# Designing a minibinder against Thoeris protein ThsB

The target is the Thoeris protein ThsB TIR-like domain-containing protein from Eudoraea sp.

Target sequence: MNLFVCFRSVDEYEGMQVINRLKASCNSSLVILEEAGQNLEWKKSVFDKISSAHFVVFLLGETTFKSEHIRWEYNKAVALNKTIIGIKLSGVSEASLLSLKEYSVFDNVDESLEHILTVVKPYAKIAI

Starting binder: MTEEEEDAFAELLKEAFRNDDYAGQLIRAIRRDTNPSKEELVRVLRKARALIPRIGPEEFAGRDDALDELRWLIEAYERQVEEERAARS

Backbone model:
């Protein structure tokens, strides 16, 4: 199982705490992206990582969806029909979450892990 | 596709490209009206990519970027189709 985690560099300190918790709990590859570059080659590399992901996870700070790069990543995840979830970071307002209102948004990483593990549980018998 | 159908599709593409998320808006519109297979989706995306060069650049800022991103999207879905076929073999 591959996770693609999107966050802004301004949220890096709290974001890395969440990412470390995800790494400790997920028995799968974790692909981390702090912020997208601007050139075509970099965009292609990010697109390929999103395309191979099973879950695309957005770490939601107050300014996350003010980033053109984060919006681009979100839009590619939607175009690829990926499973998208959000994890709230400290102090995020309800207005900052409106871009993800049709997806699951969790108050913390532990709730998101509960959801992730529940989604894969029907298929976990094959992995035993 | 007739010339009239191509013109109607070109107008849909111009509308999808008026925002930051032209590929996503196009995919959502297609899925809303139909429930296409991945193969059907690839065919529609190929048609979209073939029609974009016929749209005047004054009507379509970011046209070259759109062509690249549509190609990547087509390739991604083609890989998924091939993987699904291989898994069923």
């Amino acid at each position: 199982m591959n996770l693609f985690v999107c966050f802004r560099s301004v949220d890096e300190y709290e974001g890395m705490q969440v990412i470390n918790r995800l790494k400790a709990s997920c028995n799968s590859s974790l692909v981390i992206l702090e912020e997208a570059g601007q050139n075509l080659e970099w965009k292609k590399s990010v697109f390929d990582k999103i395309s191979s992901a099973h879950f695309v996870v957005f770490l939601l700070g107050e300014t996350t969806f003010k980033s053109e790069h984060i919006r681009w990543e979100y839009n590619k995840a939607v175009a690829l029909n990926k499973t998208i979830i959000g994890i709230k970071l400290s102090g995020v307002s309800e207005a900052s979450l409106l871009s993800l209102k049709e997806y699951s948004v969790f108050d913390n990483v532990d709730e998101s892990l509960e959801h992730i593990l529940t989604v894969v549980k029907p298929y976990a018998k094959i992995a035993i | 596709m007739t010339e009239e159908e191509e013109d109607a599709f070109a107008e849909l593409l111009k509308e999808a490209f008026r925002n930051d998320d032209y590929a996503g808006q196009l995919i959502r519109a297609i899925r809303r009206d139909t429930n296409p297979s991945k193969e059907e989706l690839v065919r529609v995306l190929r048609k979209a990519r073939a029609l974009i060069p016929r749209i005047g650049p004054e009507e379509f800022a970011g046209r070259d970027d759109a062509l690249d991103e549509l190609r990547w999207l087509i390739e991604a879905y083609e890989r998924q189709v091939e993987e699904e076929r291989a898994a069923r073999s």

All structures and binding effects described here are computed, not measured.

## D68E/L73D/Y77V

What happens with these replacements in binder helix 4, where D68 touches target L40, L73 lies against target F47, A79 and L80, and Y77 hydrogen-bonds to the target's A79 backbone?

The mutant scores below the starting binder, which remains the working design. E68 still touches L40, but D73 trades the nonpolar contacts for a salt bridge with target K76. V77 loses the hydrogen bond, although binder R31 gains one to that backbone. The new polar contacts probably cannot repay the lost packing.

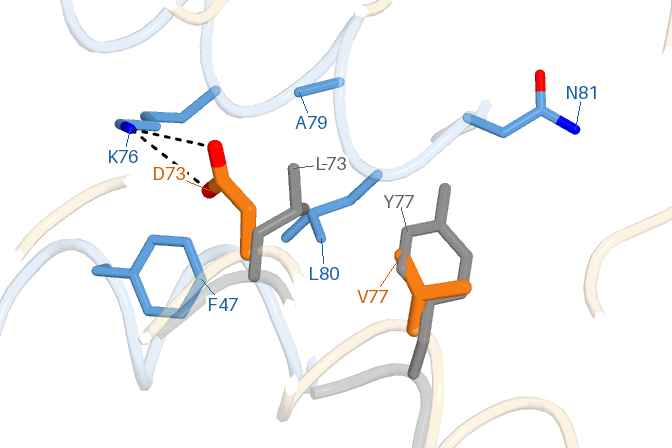
L73D and Y77V near target F47, K76, A79 and L80, with old side chains gray, new ones orange and target residues blue. Throughout, dashed lines are the polar contacts of just the one model drawn; the description keeps to bonds found in a majority of the models.

## R28P/W72Y/E75D

In helix 2, binder R28 rests on target V78. In helix 4, binder W72 nestles among the target's L40, K43, K44, F47 and W72, while E75 grazes target K44. How does replacing all three fare?

It is predicted to be severely damaging, and the mutant cannot be placed reliably on the target. Proline may disrupt helix 2, and tyrosine offers less surface than tryptophan.

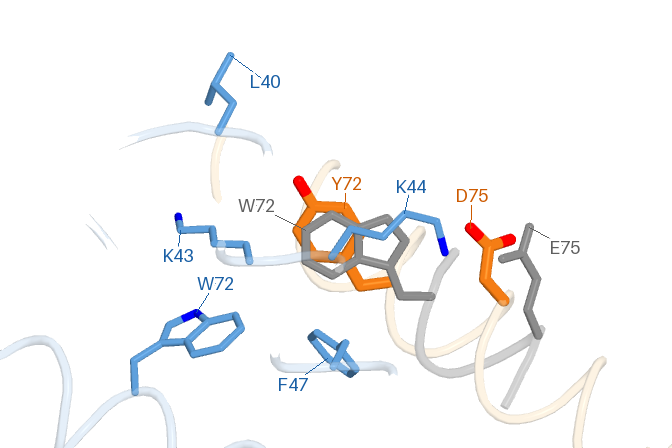
W72Y and E75D beside target L40, K43, K44, F47 and W72.

## E69D/E75L

Binder E69, in helix 4, touches and hydrogen-bonds to target W72 and forms a salt bridge with target K76. What if it is shortened while the peripheral E75 becomes leucine?

The mutant ranks far lower, with no dependable bound structure. Aspartate has less reach and leucine removes a charge near target K44, but the model cannot show which matters.

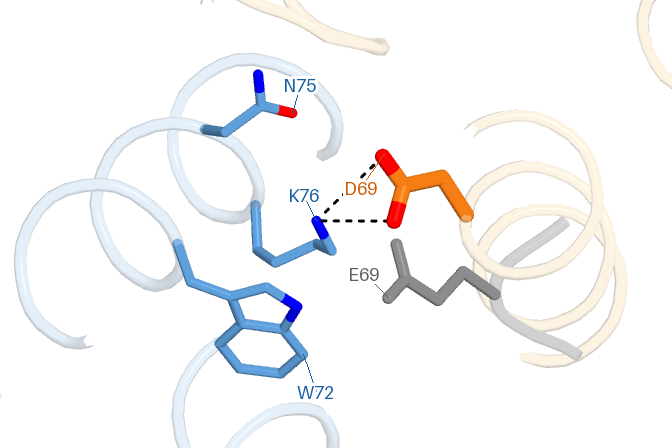
E69D near target W72, N75 and K76.

## E69V/W72Y

What about replacing both binder E69, the partner of target W72 and K76, and binder W72, which sits by target F47?

This is predicted to weaken binding greatly, and the binding mode becomes uncertain. Valine can form neither of the glutamate's polar bonds, and the smaller ring may add to the loss.

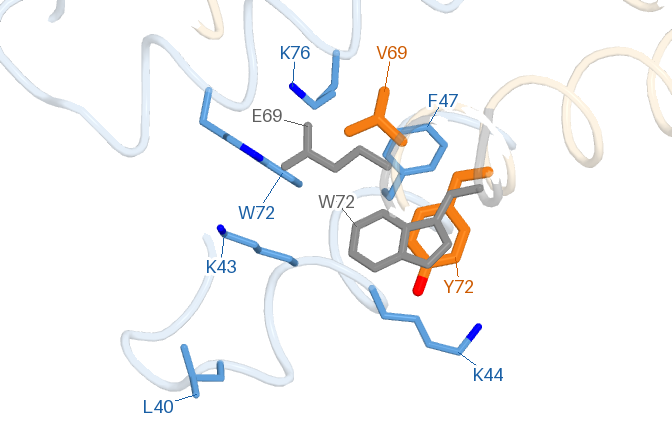
E69V and W72Y with target L40, K43, K44, F47, W72 and K76.

## R31T/W72Y

Suppose E69 stays, and the tyrosine at binder position 72 comes with a replacement of R31, which touches target N81 from helix 2?

The result is predicted to be strongly deleterious, again without a trustworthy complex. W72Y is common to three such mutants, suggesting that the broad indole ring matters, though it is never tested alone.

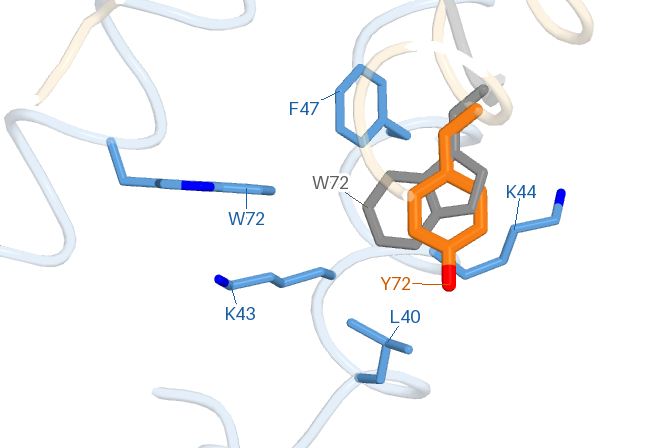
W72Y among target L40, K43, K44, F47 and W72.

## E69D/E75D

What follows from shortening both binder E69, which bonds to target W72 and K76, and E75, which brushes target K44?

The mutant scores below the working design. D69 keeps the salt bridge but loses target W72, D75 has no lasting contact, and binder D68 and W72 both leave target L40. Helix 4 may be seated less snugly.

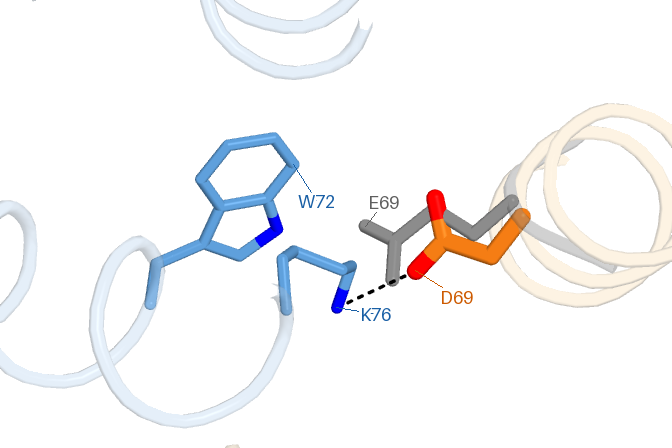
E69D beside target W72 and K76.

## R31A/L73I

Binder R31 touches target N81, and L73 covers target F47, A79 and L80. How do alanine and isoleucine compare?

The pair is predicted to be neutral and is not carried forward. A31 makes no steady contact, and I73 keeps only F47. Staying nonpolar against that aromatic ring may be enough at position 73.

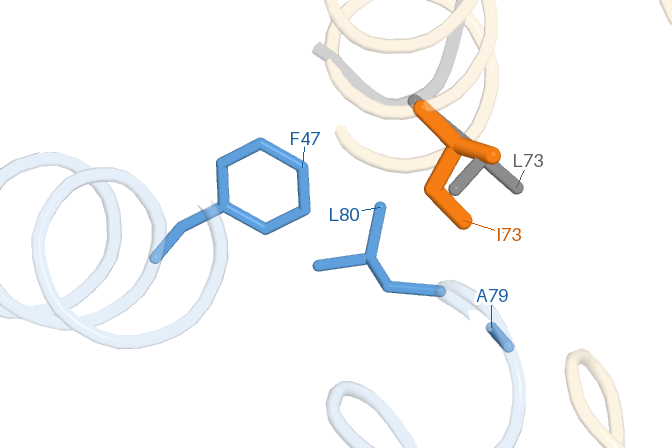
L73I near target F47, A79 and L80.

## R28I/E69D

What if binder R28, lying on target V78, becomes isoleucine while E69, facing target W72 and K76, becomes aspartate?

The mutant ranks lower. I28 still covers V78, and binder R31 gains a hydrogen bond to its backbone. D69 again holds K76 without target W72, and binder D68 slips off target L40. Shorter reach may contribute, but R28I could share the cost.

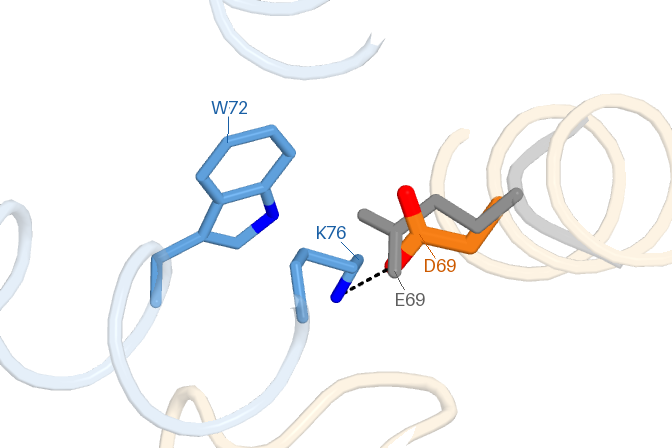
E69D with target W72 and K76.

## A23M/W72L/L73W

Binder A23, in helix 2, barely reaches target A79, while W72 and L73 share target F47. What comes of a methionine at 23 and swapping the other two?

The mutant scores far below the working design and has no convincing placement. The swap preserves composition but moves the bulk, perhaps leaving a gap at 72 and crowding at 73.

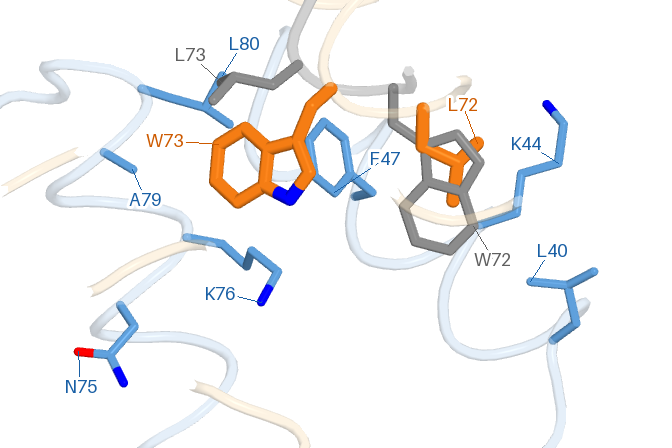
W72L and L73W near target L40, K44, F47, K76, A79 and L80.

## R31L/E69Y/W72Q

How does the binder respond to replacing R31 by target N81, E69 by target W72 and K76, and its own W72 by target F47?

The combination is predicted to be highly damaging, leaving no reliable complex. Glutamine is probably a poor substitute for a large aromatic ring, and the salt bridge from position 69 is no longer possible.

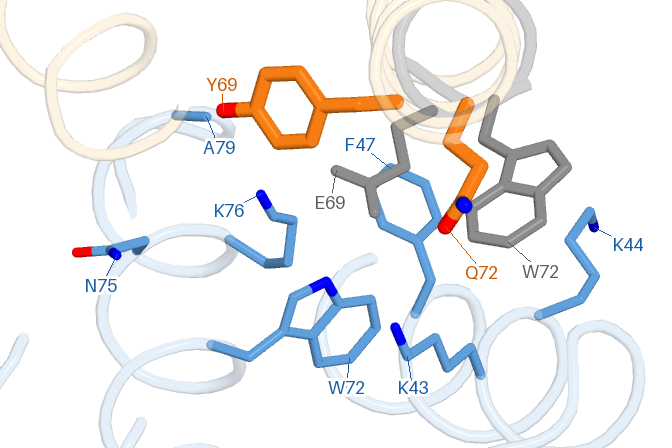
E69Y and W72Q, laid onto the earlier design's pose, near target K43, K44, F47, W72 and K76.

## Q25K/P53A/L73I

Binder Q25 in helix 2 and P53 in helix 3 have no steady target contacts. What happens when they change along with L73, the neighbor of target F47, A79 and L80?

The mutant is predicted to be advantageous and becomes the working design. I73 touches F47 and A79, while K25 and A53 stay clear of the target. Binder R28 gains a salt bridge with target E102 and a hydrogen bond to target Y103. The benefit may be indirect, and no single replacement can be credited.

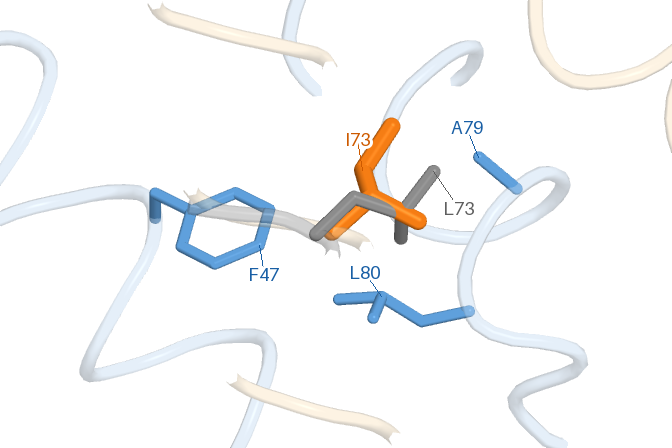
L73I beside target F47, A79 and L80.

## R63K/E69D

In this background, how does shortening binder E69, still bonded to target W72 and K76, fare alongside replacing R63, a helix 4 residue with no steady target contact?

It is predicted to be tolerated, and the working design stays as it is. K63 remains unengaged, and D69 keeps K76 but loses target W72. The cost of aspartate therefore seems to depend on context.

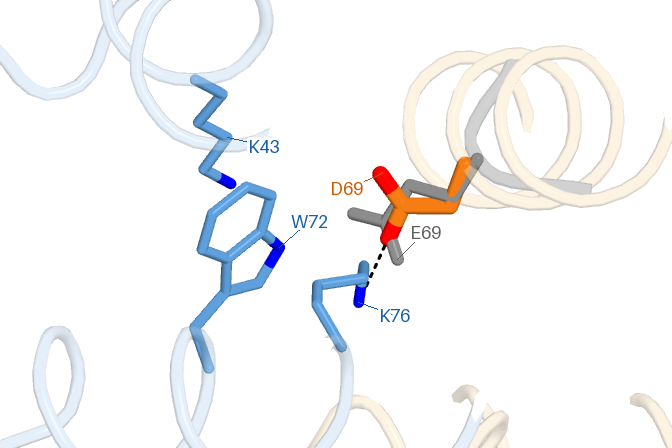
E69D near target K43, W72 and K76.

## I27M/E69Y

Binder I27 rests on target A79 from helix 2, and E69 links target W72 and K76. What do larger side chains do here?

They are predicted to weaken binding. M27 still touches A79. Y69 lies against target W72 and K76 and hydrogen-bonds to target K43 and W72, but forms no salt bridge. Elsewhere, target R71 switches from binder D20 to D21, and binder G24 gains a backbone hydrogen bond to target N75. Losing the charge opposite K76 plausibly outweighs these gains.

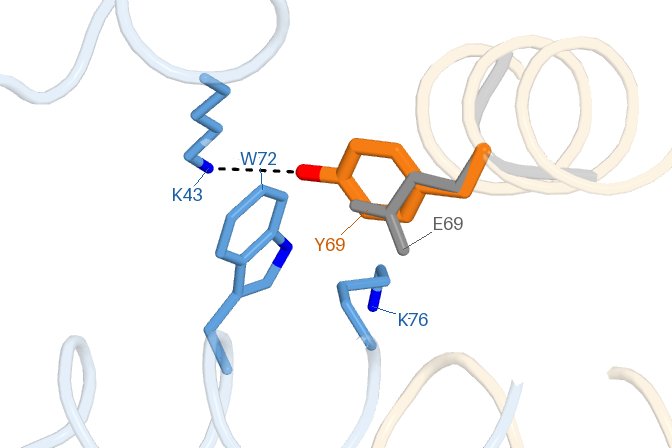
E69Y with target K43, W72 and K76.

## D20K/Y77K

Binder loop residue D20 pairs with target R71 and bonds through its backbone to target N75, while Y77 bonds to the target's A79 backbone and touches L80. What if both become lysine?

The mutant ranks lower. K20 loses its contacts, possibly repelled by R71. K77 keeps the hydrogen bond but not the packing. Binder Q80 gains a hydrogen bond to the L80 backbone, while R28 loses its bond to target Y103.

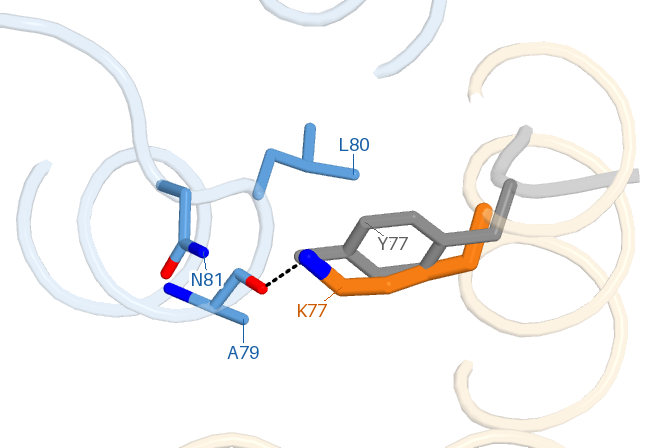
Y77K near target A79, L80 and N81.

## D20K/D21K/W72L

Binder D20 and D21 face target R71 and N75, and binder W72 occupies the patch around target F47. How do two lysines and a leucine fare?

The mutant is predicted to be strongly deleterious, with no credible bound arrangement. Positive charge near R71 and the smaller side chain at 72 are both plausible causes.

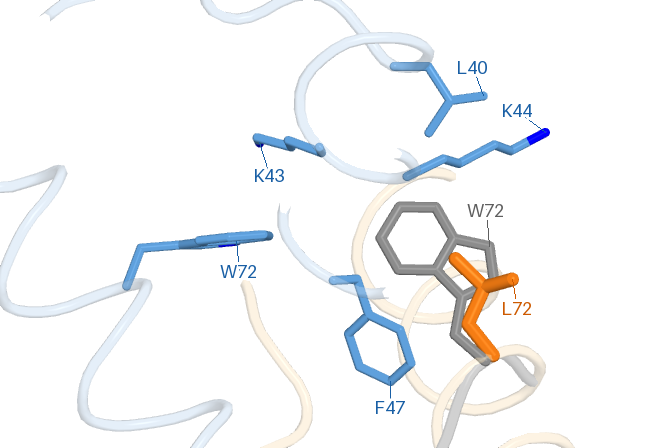
W72L among target L40, K43, K44, F47 and W72.

## A23N/K25R

In binder helix 2, A23 only grazes target A79, and K25 has no steady partner. What do asparagine and arginine bring?

The mutant scores above the working design and takes its place. N23 hydrogen-bonds to target K76, while R25 just brushes target N75. The amide's new bond is the likelier explanation, though the replacements are not tested separately.

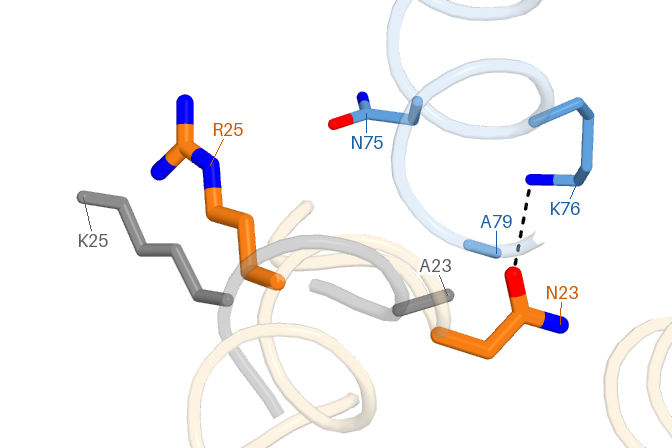
A23N and K25R near target N75, K76 and A79.

## E6V/D20P

Binder E6 in helix 1 has no steady target contact, and in the current model neither does D20. What happens with valine and proline?

The pair is predicted to strengthen binding and is carried forward. V6 stays off the target, while the P20 backbone hydrogen-bonds to target N75. Binder D21 gains a salt bridge with target R71 and its own backbone bond to N75. Binder R28 now touches target E102 without a salt bridge, and I73 leaves target A79. Proline may stiffen the loop in a useful shape, though V6 could also contribute.

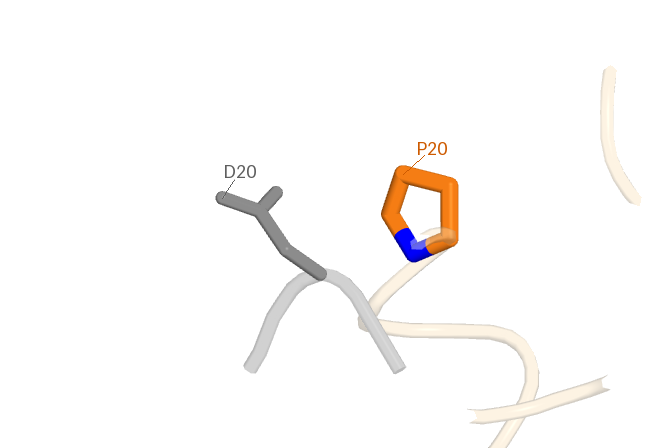
D20P, with no target residue close enough to be drawn.

## What does this target want from a binder?

The best design carries E6V/D20P/A23N/Q25R/P53A/L73I and ranks far higher than the start, with a confidently modelled interface.

Final binder: MTEEEVDAFAELLKEAFRNPDYNGRLIRAIRRDTNPSKEELVRVLRKARALIARIGPEEFAGRDDALDELRWIIEAYERQVEEERAARS

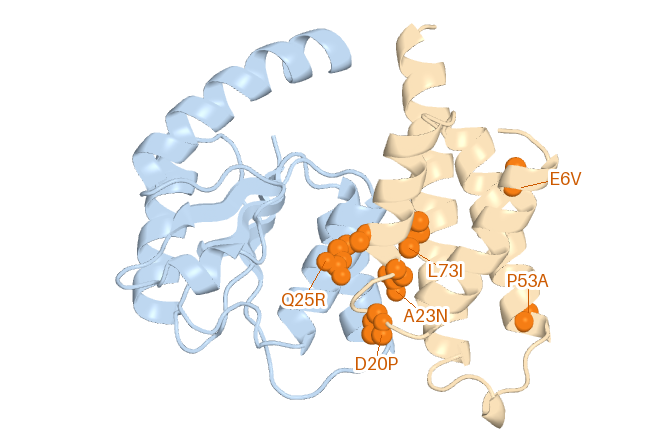
The final complex, with the target pale blue, the binder pale orange and side chains that differ from the start as orange spheres.

On binder helix 4, the predictions favor tryptophan at 72 against target L40, K43, K44 and F47, with isoleucine or leucine at 73 and alanine at 76 also meeting F47. They favor an acid at 69, preferably glutamate, which reaches both target K76 and W72, and tyrosine at 77 for the target's A79 backbone and L80.

In the loop and helix 2, they favor P20 and G24 bonding through their backbones to target N75, an acidic D21 opposite target R71, and a polar N23 beside target K76. Binder I27 covers target A79, while R28, R31 and R32 engage target V78, N81, E102 and Y103, although R31 appears replaceable.

The predictions disfavor smaller residues at 72, losing the charge at 69, aspartate or tryptophan at 73, lysines near target R71, and proline at 28. Every replacement comes in combination with others, so these preferences remain inferences.